Q: The target is vitellogenin-1 from Caenorhabditis elegans: SVCKVQKNQIRTFDDVLYNTPLTTCYSLIAKDCSEEPTFAVLSKKTEKNSEEMIIKVIRGEQEIVAQLQNEEIRVKVDGKKILSEDYSAHQIERLGESDIVIELPEGEVRFDGYTIKTQLPSYSRKNQLCGLCGNNDDESTNEFYTSDNTETKDIEEFHRSYLLKNEECE

The starting antibody Fv is: VH: EVQLVQSGAEVKKPGSSVKVSCKASGGTFSNYAISWVRQAPGQGLEWMGVIIPIFGTPNYAQKFQGRVTITADESTSTAYMELSSLRSEDTAVYYCARGKYRGSYFDYWGQGTLVTVSS VL: NFMLTQPHSVSESPGKTVTISCTRSSGSIASYYVQWYQQRPGSAPTTVIYEDNQRPSGVPDRFSGSIDSSSNSASLTISGLKTEDEADYYCQSYDSSTHWVVFGGGTKLTVL

Backbone model:
């Protein structure tokens, strides 16, 4: 299953397409919401009117932040900028000047500054996924689950439940 | 403005536990790193551990592993630090502090909570 | 693990310049950002320098930070000293292999 975020749209793990204009505040894209979380993927816009994004991936003991700067992806692991020759030590692969893959415990995230592709294995039993990418339950219905696991048909309520609004963003 | 407001001072006996709260106002803290730092009388700052609330799994300094539990409640924007098996040398001011990521500087500090452990 | 060593105390007259050092015992000081905190008696610490040499909003430009790779140290420099600068100062760095935050031992600045 793949969730794709680009051009203010999301195609969920369950193949549901909807408009979601991300903001300069982080939103939760996908997370392992089991009793022992293994990863979280967050994203925000660099600026209000930009399609360019910043991605934050939390996995195990590491926090990875990546963004496109001067046509080259820049990666920080736990706040420290790392160079491409050190990517493999952090389970990150450079595919091109502006294209990387960040390994997850059971999948990967591909990012190029404008598109986020989160790929998880397809299987019949659930990991309890949550976030804007949906719960990966093989249902392509129009029903969404908010961050408190409440079912809604209101896409704005769904988006707001995963938005991490604070004084530093809008 | 962001403020971190901690629970009040406590007096505890050796062998007991203490739980200190840290409530953020003026915004969410879910994607920030919330650290706990203590300072014994006349001593320097000592880092105890950290949590990123949206992720939920804390990291602890080795010295405190097994005695400290750090948790967060996203719905109330409150982090907690619980220290068990208290000893007199645990007498200190306990601070919560917020950073943008685990290795970042702390852009906001709580006012501190004095915990006194006396026999 | 590593240690950050600071002088225990420094003193200087108002209007003068003081430099407080922070020496890292193992690993390179340049590999991780260094932060500096000011703590007045009875108060929580506040940040005066972050990411080696950046000042938060509201911190005067007479506070500056620097890194010297040859001595494996960071420095906080305060020019034009004022009596209000009298405080304890702590440096802080990070170790990505353990994910631990390490503080220096602290320096008491006296302005005479």
């Amino acid at each position: 299953s793949v969730c794709k975020v680009q051009k203010n749209q999301i195609r969920t793990f369950d193949d549901v397409l909807y408009n979601t204009p991300l903001t300069t505040c982080y939103s939760l894209i996908a997370k392992d919401c089991s009793e022992e979380p293994t990863f979280a993927v967050l994203s925000k816009k660099t600026e209000k009117n930009s399609e360019e994004m910043i991605i934050k991936v939390i996995r195990g003991e590491q926090e990875i932040v990546a963004q496109l700067q001067n046509e080259e992806i820049r990666v920080k692991v736990d706040g420290k900028k790392i160079l491409s020759e050190d990517y493999s030590a952090h389970q990150i692969e450079r595919l091109g000047e502006s294209d990387i893959v960040i390994e997850l415990p059971e999948g990967e995230v591909r990012f190029d500054g404008y598109t986020i592709k989160t790929q998880l294995p397809s299987y019949s039993r659930k990991n309890q996924l949550c976030g804007l990418c949906g719960n990966n339950d093989d249902e392509s219905t129009n029903e969404f689950y908010t961050s408190d696991n409440t079912e809604t048909k209101d896409i704005e309520e769904f988006h707001r439940s995963y938005l991490l609004k604070n004084e530093e963003c809008e | 403005e962001v403020q971190l407001v901690q629970s009040g001072a406590e007096v505890k006996k050796p062998g007991s536990s203490v739980k200190v709260s840290c409530k953020a106002s003026g915004g969410t803290f879910s994607n920030y790193a919330i650290s706990w730092v203590r300072q014994a009388p006349g001593q320097g700052l000592e880092w105890m551990g950290v949590i990123i609330p949206i992720f939920g799994t804390p990291n602890y300094a080795q010295k405190f592993q097994g005695r400290v539990t750090i948790t967060a409640d996203e719905s109330t924007s409150t982090a907690y630090m619980e220290l068990s098996s208290l000893r007199s040398e645990d007498t200190a001011v306990y601070y919560c502090a917020r950073g943008k990521y685990r290795g970042s500087y702390f852009d906001y500090w709580g006012q501190g909570t004095l915990v006194t452990v006396s026999s | 693990n590593f240690m950050l060593t600071q002088p225990h105390s420094v003193s200087e007259s108002p209007g003068k310049t003081v430099t407080i050092s922070c020496t890292r015992s193992s690993g390179s000081i340049a590999s991780y950002y260094v932060q500096w905190y000011q703590q007045r008696p009875g108060s929580a610490p506040t940040t005066v320098i972050y990411e080696d040499n950046q000042r938060p909003s509201g911190v005067p430009d007479r506070f500056s930070g620097s890194i010297d790779s040859s001595s494996n140290s960071a420095s906080l420099t305060i020019s034009g000293l004022k009596t209000e600068d009298e405080a304890d100062y702590y440096c802080q760095s990070y170790d990505s292999s353990t994910h631990w935050v390490v503080f220096g031992g602290g320096t008491k600045l006296t302005v005479l």

A: All structures and binding effects here are computed estimates, untested by experiment.

Q: Numbering each chain sequentially, which binds more strongly: the start, or a candidate with alanine in place of heavy-chain Pro58 and asparagine in place of heavy-chain Gly103?

A: Neither; predictions are equally poor. Neither settles into a reliable pose, so the start remains the running best.

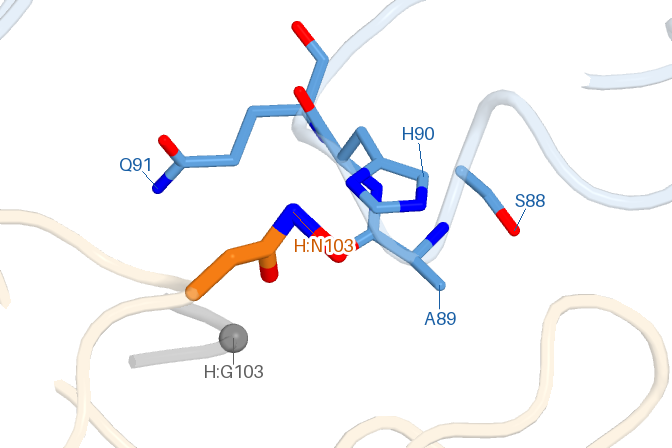
Asparagine (orange) in place of heavy-chain Gly103 (gray), with target Ser88 through Gln91 (blue). In every panel, a dashed line is a polar contact in that particular model; the text follows the consensus of the predictions, so the two can differ.

Q: Does binding weaken with heavy-chain asparagine in place of Gly56 and alanine in place of Pro58?

A: Predicted binding is just as poor, again without a dependable pose. Both mutations are dropped.

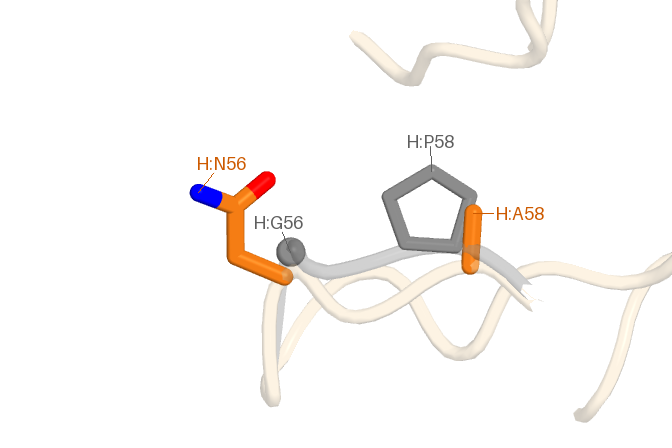
Heavy-chain asparagine in place of Gly56 and alanine in place of Pro58.

Q: Estimate the effect of aspartate in place of heavy-chain Asn31 and asparagine in place of light-chain Tyr32.

A: Predicted binding improves greatly, making this the running best. A credible pose emerges, with heavy-chain Asp31 in CDR-H1 forming a salt bridge and backbone hydrogen bond to target Lys56 and resting against target Leu164. Light-chain Asn32 only grazes target Lys80. Charge pairing is a plausible cause, though neither mutation is isolated.

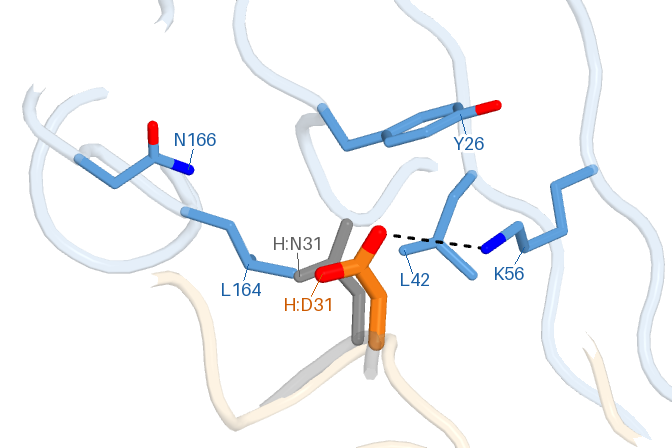
Aspartate in place of heavy-chain Asn31, with target Lys56 and Leu164.

Q: How does a candidate rank with heavy-chain valine in place of Ile52 and tyrosine in place of Asn59, plus glutamine in place of light-chain Ser31?

A: The running best is predicted to bind far more strongly. Its CDR-H2 residues Ile52 and Asn59 lie against target Ile58, Glu63 and Glu61, while light-chain Ser31 brushes target Lys80. The candidate's pose is uncertain, perhaps because resized side chains spoil that fit.

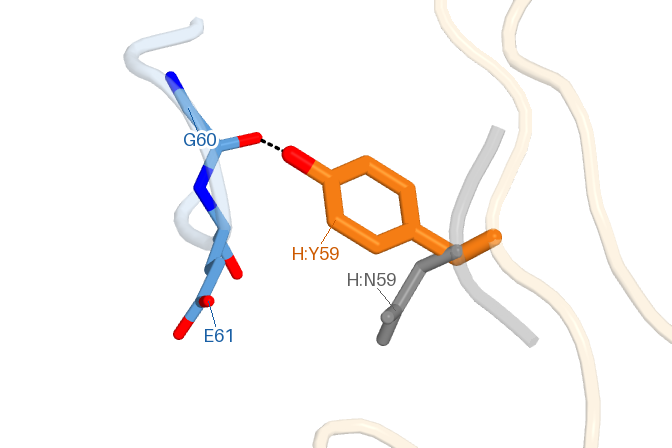
Tyrosine in place of heavy-chain Asn59, with target Gly60 and Glu61.

Q: Is binding weaker with heavy-chain asparagine in place of Asp31, glycine in place of Val50 and alanine in place of Pro58?

A: Yes, predicted binding is far weaker, with no reliable pose. Only Asp31 had steady target contacts, so its lost charge is the main suspect.

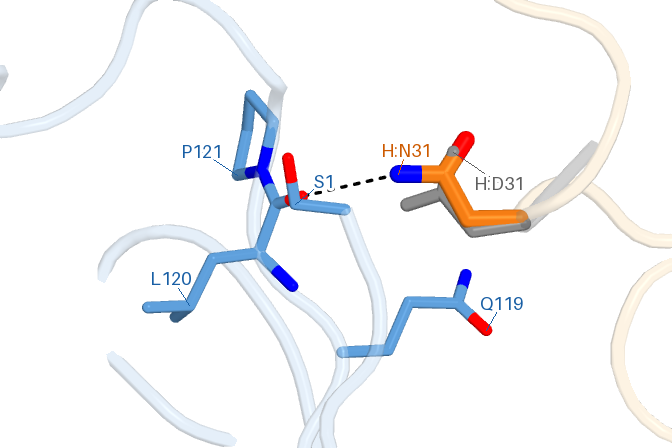
Asparagine in place of heavy-chain Asp31, with target Gln119 through Pro121.

Q: What about heavy-chain asparagine in place of Asp31 and alanine in place of Pro58, plus aspartate in place of light-chain Ser31?

A: Modelled binding is greatly impaired. Heavy-chain Asn31 still touches target Leu164 but loses both bonds to target Lys56, again suggesting that charge matters. Hydrogen bonds to target Asn166 and Pro37 also vanish, while contacts at the other mutated positions are unchanged.

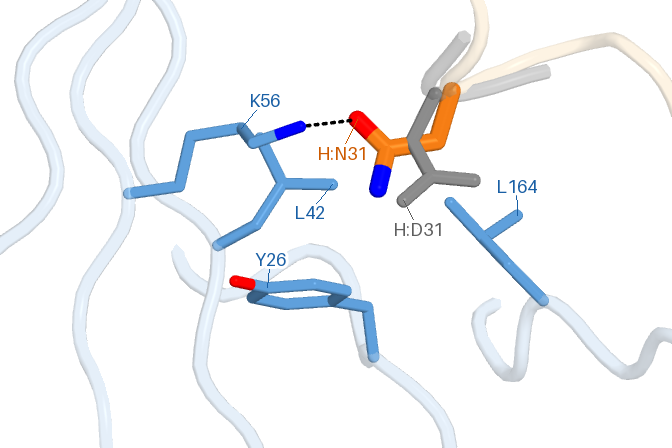
Asparagine in place of heavy-chain Asp31, with target Lys56 and Leu164.

Q: Rank this heavy-chain candidate: alanine in place of both Val50 and Tyr105, serine in place of Gly99 and isoleucine in place of Tyr108.

A: It is predicted to bind more strongly and becomes the running best. None of these CDR-H2 and CDR-H3 positions steadily touches the target before or after, and some contacts disappear elsewhere, leaving the gain unexplained.

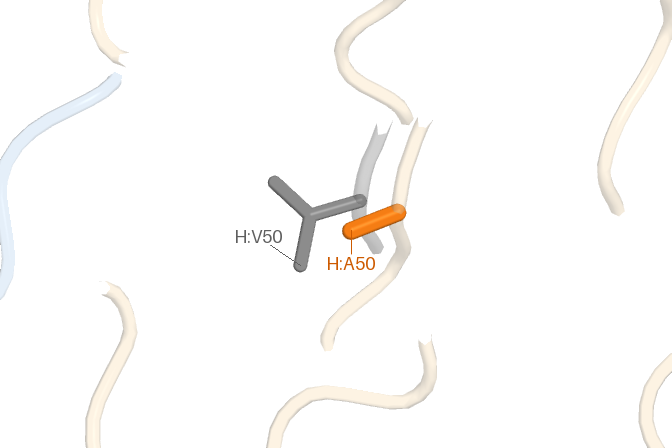
Alanine in place of heavy-chain Val50.

Q: Does alanine in place of heavy-chain Ser99, with valine in place of light-chain Trp100, weaken binding?

A: No, predictions are about equivalent, so the running best stays. Neither position engages the target. Elsewhere, heavy-chain Arg98 gains a salt bridge to target Glu168, while light-chain Tyr94 loses its hydrogen bond to target Asp78.

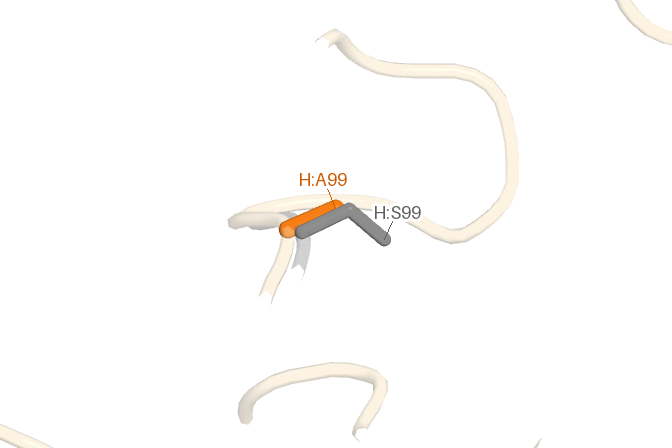
Alanine in place of heavy-chain Ser99.

Q: Estimate the effect of proline in place of heavy-chain Thr28, with light-chain asparagine in place of Thr98 and isoleucine in place of Val102.

A: Binding is expected to hold steady, and nothing carries forward. Pro28 trades a hydrogen bond to target Asn166 for packing against target Asn166 and Glu168. The mutated light-chain positions make little or no contact either way, but that chain loses hydrogen bonds to target Asp78 and Glu61.

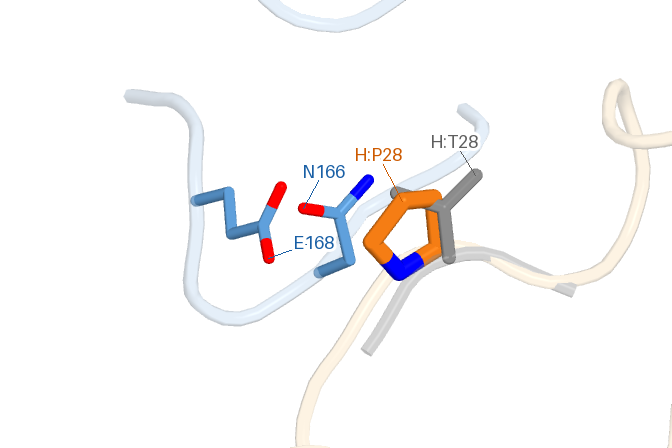
Proline in place of heavy-chain Thr28, with target Asn166 and Glu168.

Q: Which is stronger, the running best or heavy-chain methionine in place of Ser30 with lysine in place of Thr57?

A: Neither, by prediction, so the running best stands. Methionine meets target Leu164 as serine does. Lysine gives up threonine's hydrogen bond to the target's Pro37 backbone and merely skims Glu36 and Pro37.

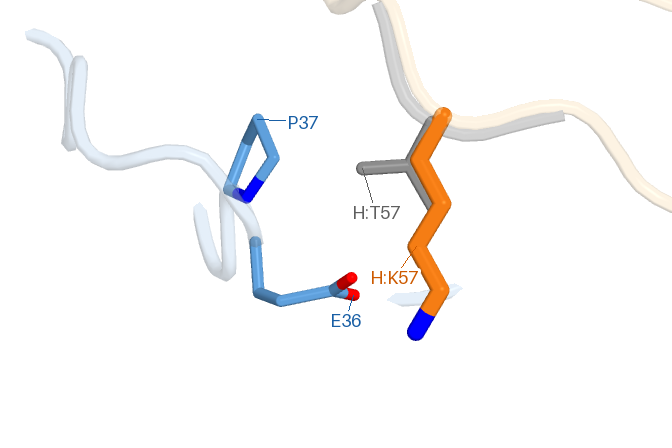
Lysine in place of heavy-chain Thr57, with target Glu36 and Pro37.

Q: Is binding weaker with alanine in place of heavy-chain Ser99 and asparagine in place of light-chain Thr98?

A: Computed binding is about the same, and neither is kept. Ala99 still lacks steady contact, and Asn98, like threonine, grazes target Glu61. New heavy-chain backbone bonds to target Glu167 and Glu168 may offset a lost bond to target Asp78.

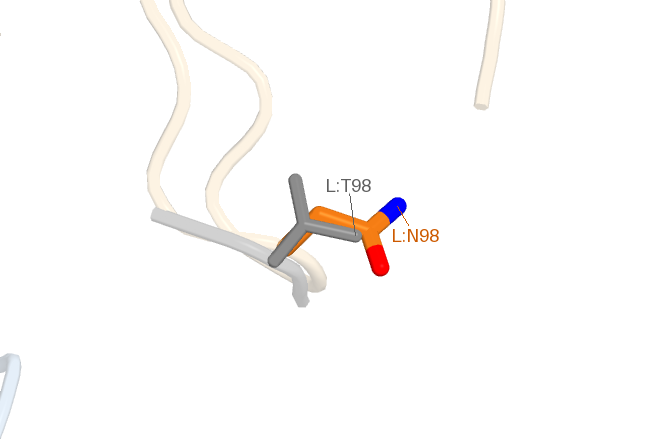
Asparagine in place of light-chain Thr98.

Q: What does proline in place of heavy-chain Thr28 do alone?

A: It slightly improves predicted binding and joins the running best. Packing against target Asn166 and Glu168 again replaces the hydrogen bond. The heavy-chain Gly27 backbone now bonds to target Glu167, and heavy-chain Asp31 meets target Tyr26. Proline's rigid ring may steady CDR-H1, a small benefit perhaps masked earlier by the light-chain mutations.

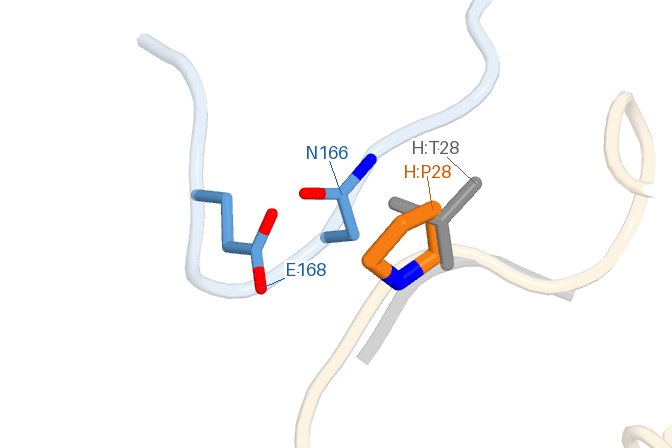
Proline in place of heavy-chain Thr28, with target Asn166 and Glu168.

Q: How does heavy-chain glutamate in place of Lys100, with histidine in place of Gly103, rank?

A: The running best is predicted to be stronger. In CDR-H3, Glu100 gains a backbone bond to target Lys56, which lysine only brushes. His103 touches and hydrogen-bonds to target Asp78, but glycine's backbone pairing with it disappears, as do contacts with target Gly60, Glu61 and Lys76. Added bulk or reversed charge may unsettle this loop among the target's acidic residues.

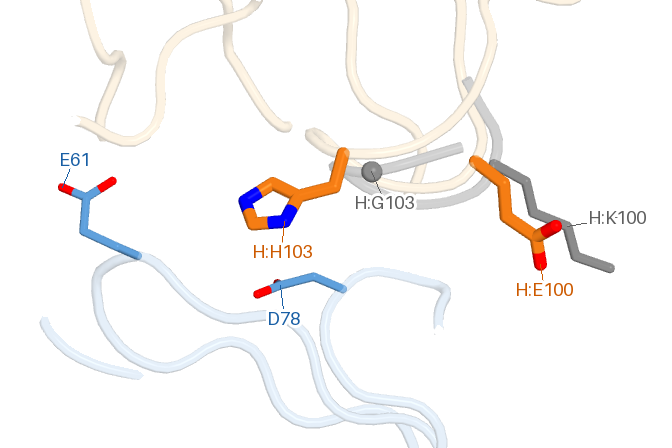
Heavy-chain glutamate in place of Lys100 and histidine in place of Gly103, with target Glu61 and Asp78.

Q: Does binding weaken with heavy-chain threonine in place of Pro28 and alanine in place of Pro58, plus histidine in place of light-chain Asn32?

A: Yes, predicted binding weakens. His32 touches target Lys80 more fully and bonds to the target's Asp78 backbone. Thr28 swaps packing against target Glu168 for a backbone bond to target Glu167, and Ala58 stays unengaged. However, heavy-chain Asp31 loses its salt bridge, which may outweigh the gains.

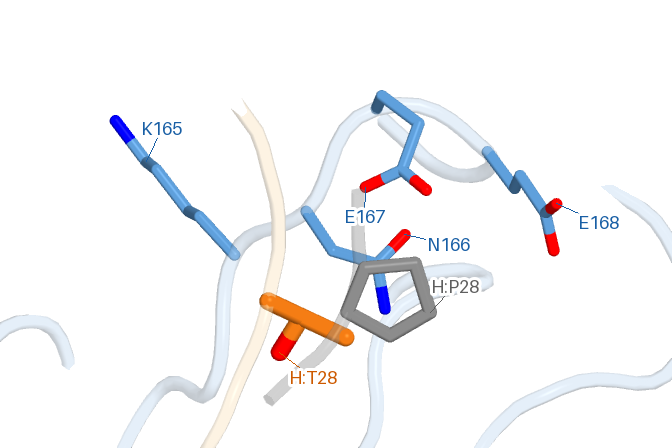
Threonine in place of heavy-chain Pro28, with target Lys165 through Glu168.

Q: Which design is best overall?

A: The candidate adding heavy-chain Pro28 alone, predicted to bind far better than the start. It also carries heavy-chain Asp31, Ala50, Ser99, Ala105 and Ile108, and light-chain Asn32: VH: EVQLVQSGAEVKKPGSSVKVSCKASGGPFSDYAISWVRQAPGQGLEWMGAIIPIFGTPNYAQKFQGRVTITADESTSTAYMELSSLRSEDTAVYYCARSKYRGSAFDIWGQGTLVTVSS VL: NFMLTQPHSVSESPGKTVTISCTRSSGSIASNYVQWYQQRPGSAPTTVIYEDNQRPSGVPDRFSGSIDSSSNSASLTISGLKTEDEADYYCQSYDSSTHWVVFGGGTKLTVL

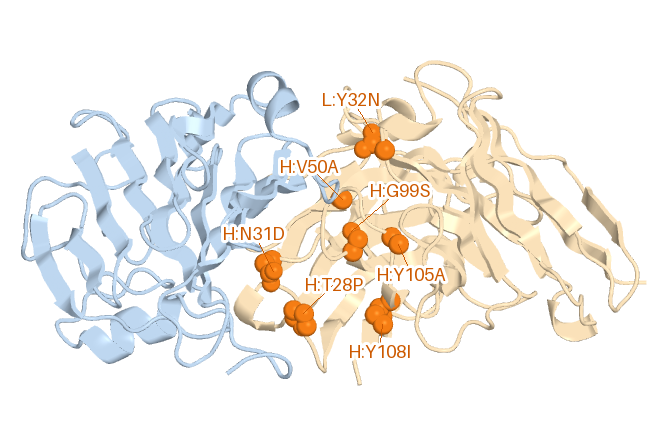
The final complex, with the target pale blue, the binder pale orange and mutated side chains as orange spheres.

Q: What does this target want from a binder?

A: Predictions favor aspartate at heavy-chain 31, facing target Lys56, and more modestly proline at heavy-chain 28. Hydrophobic heavy-chain Ile52, Ile54 and Phe55 cover target Leu28, Phe39, Leu42 and Ile58. Aromatic heavy-chain Tyr101 lies against target Val65 and Lys76, while heavy-chain Arg102 and Gly103 and light-chain Tyr94 and His99 supply hydrogen bonds around target Glu61 and Asp78. Most of these are never varied, so their importance is inferred from contacts.

The predictions disfavor combinations that break the Asp31 salt bridge, resize heavy-chain Ile52 and Asn59, or put acid at heavy-chain 100 alongside bulk at 103.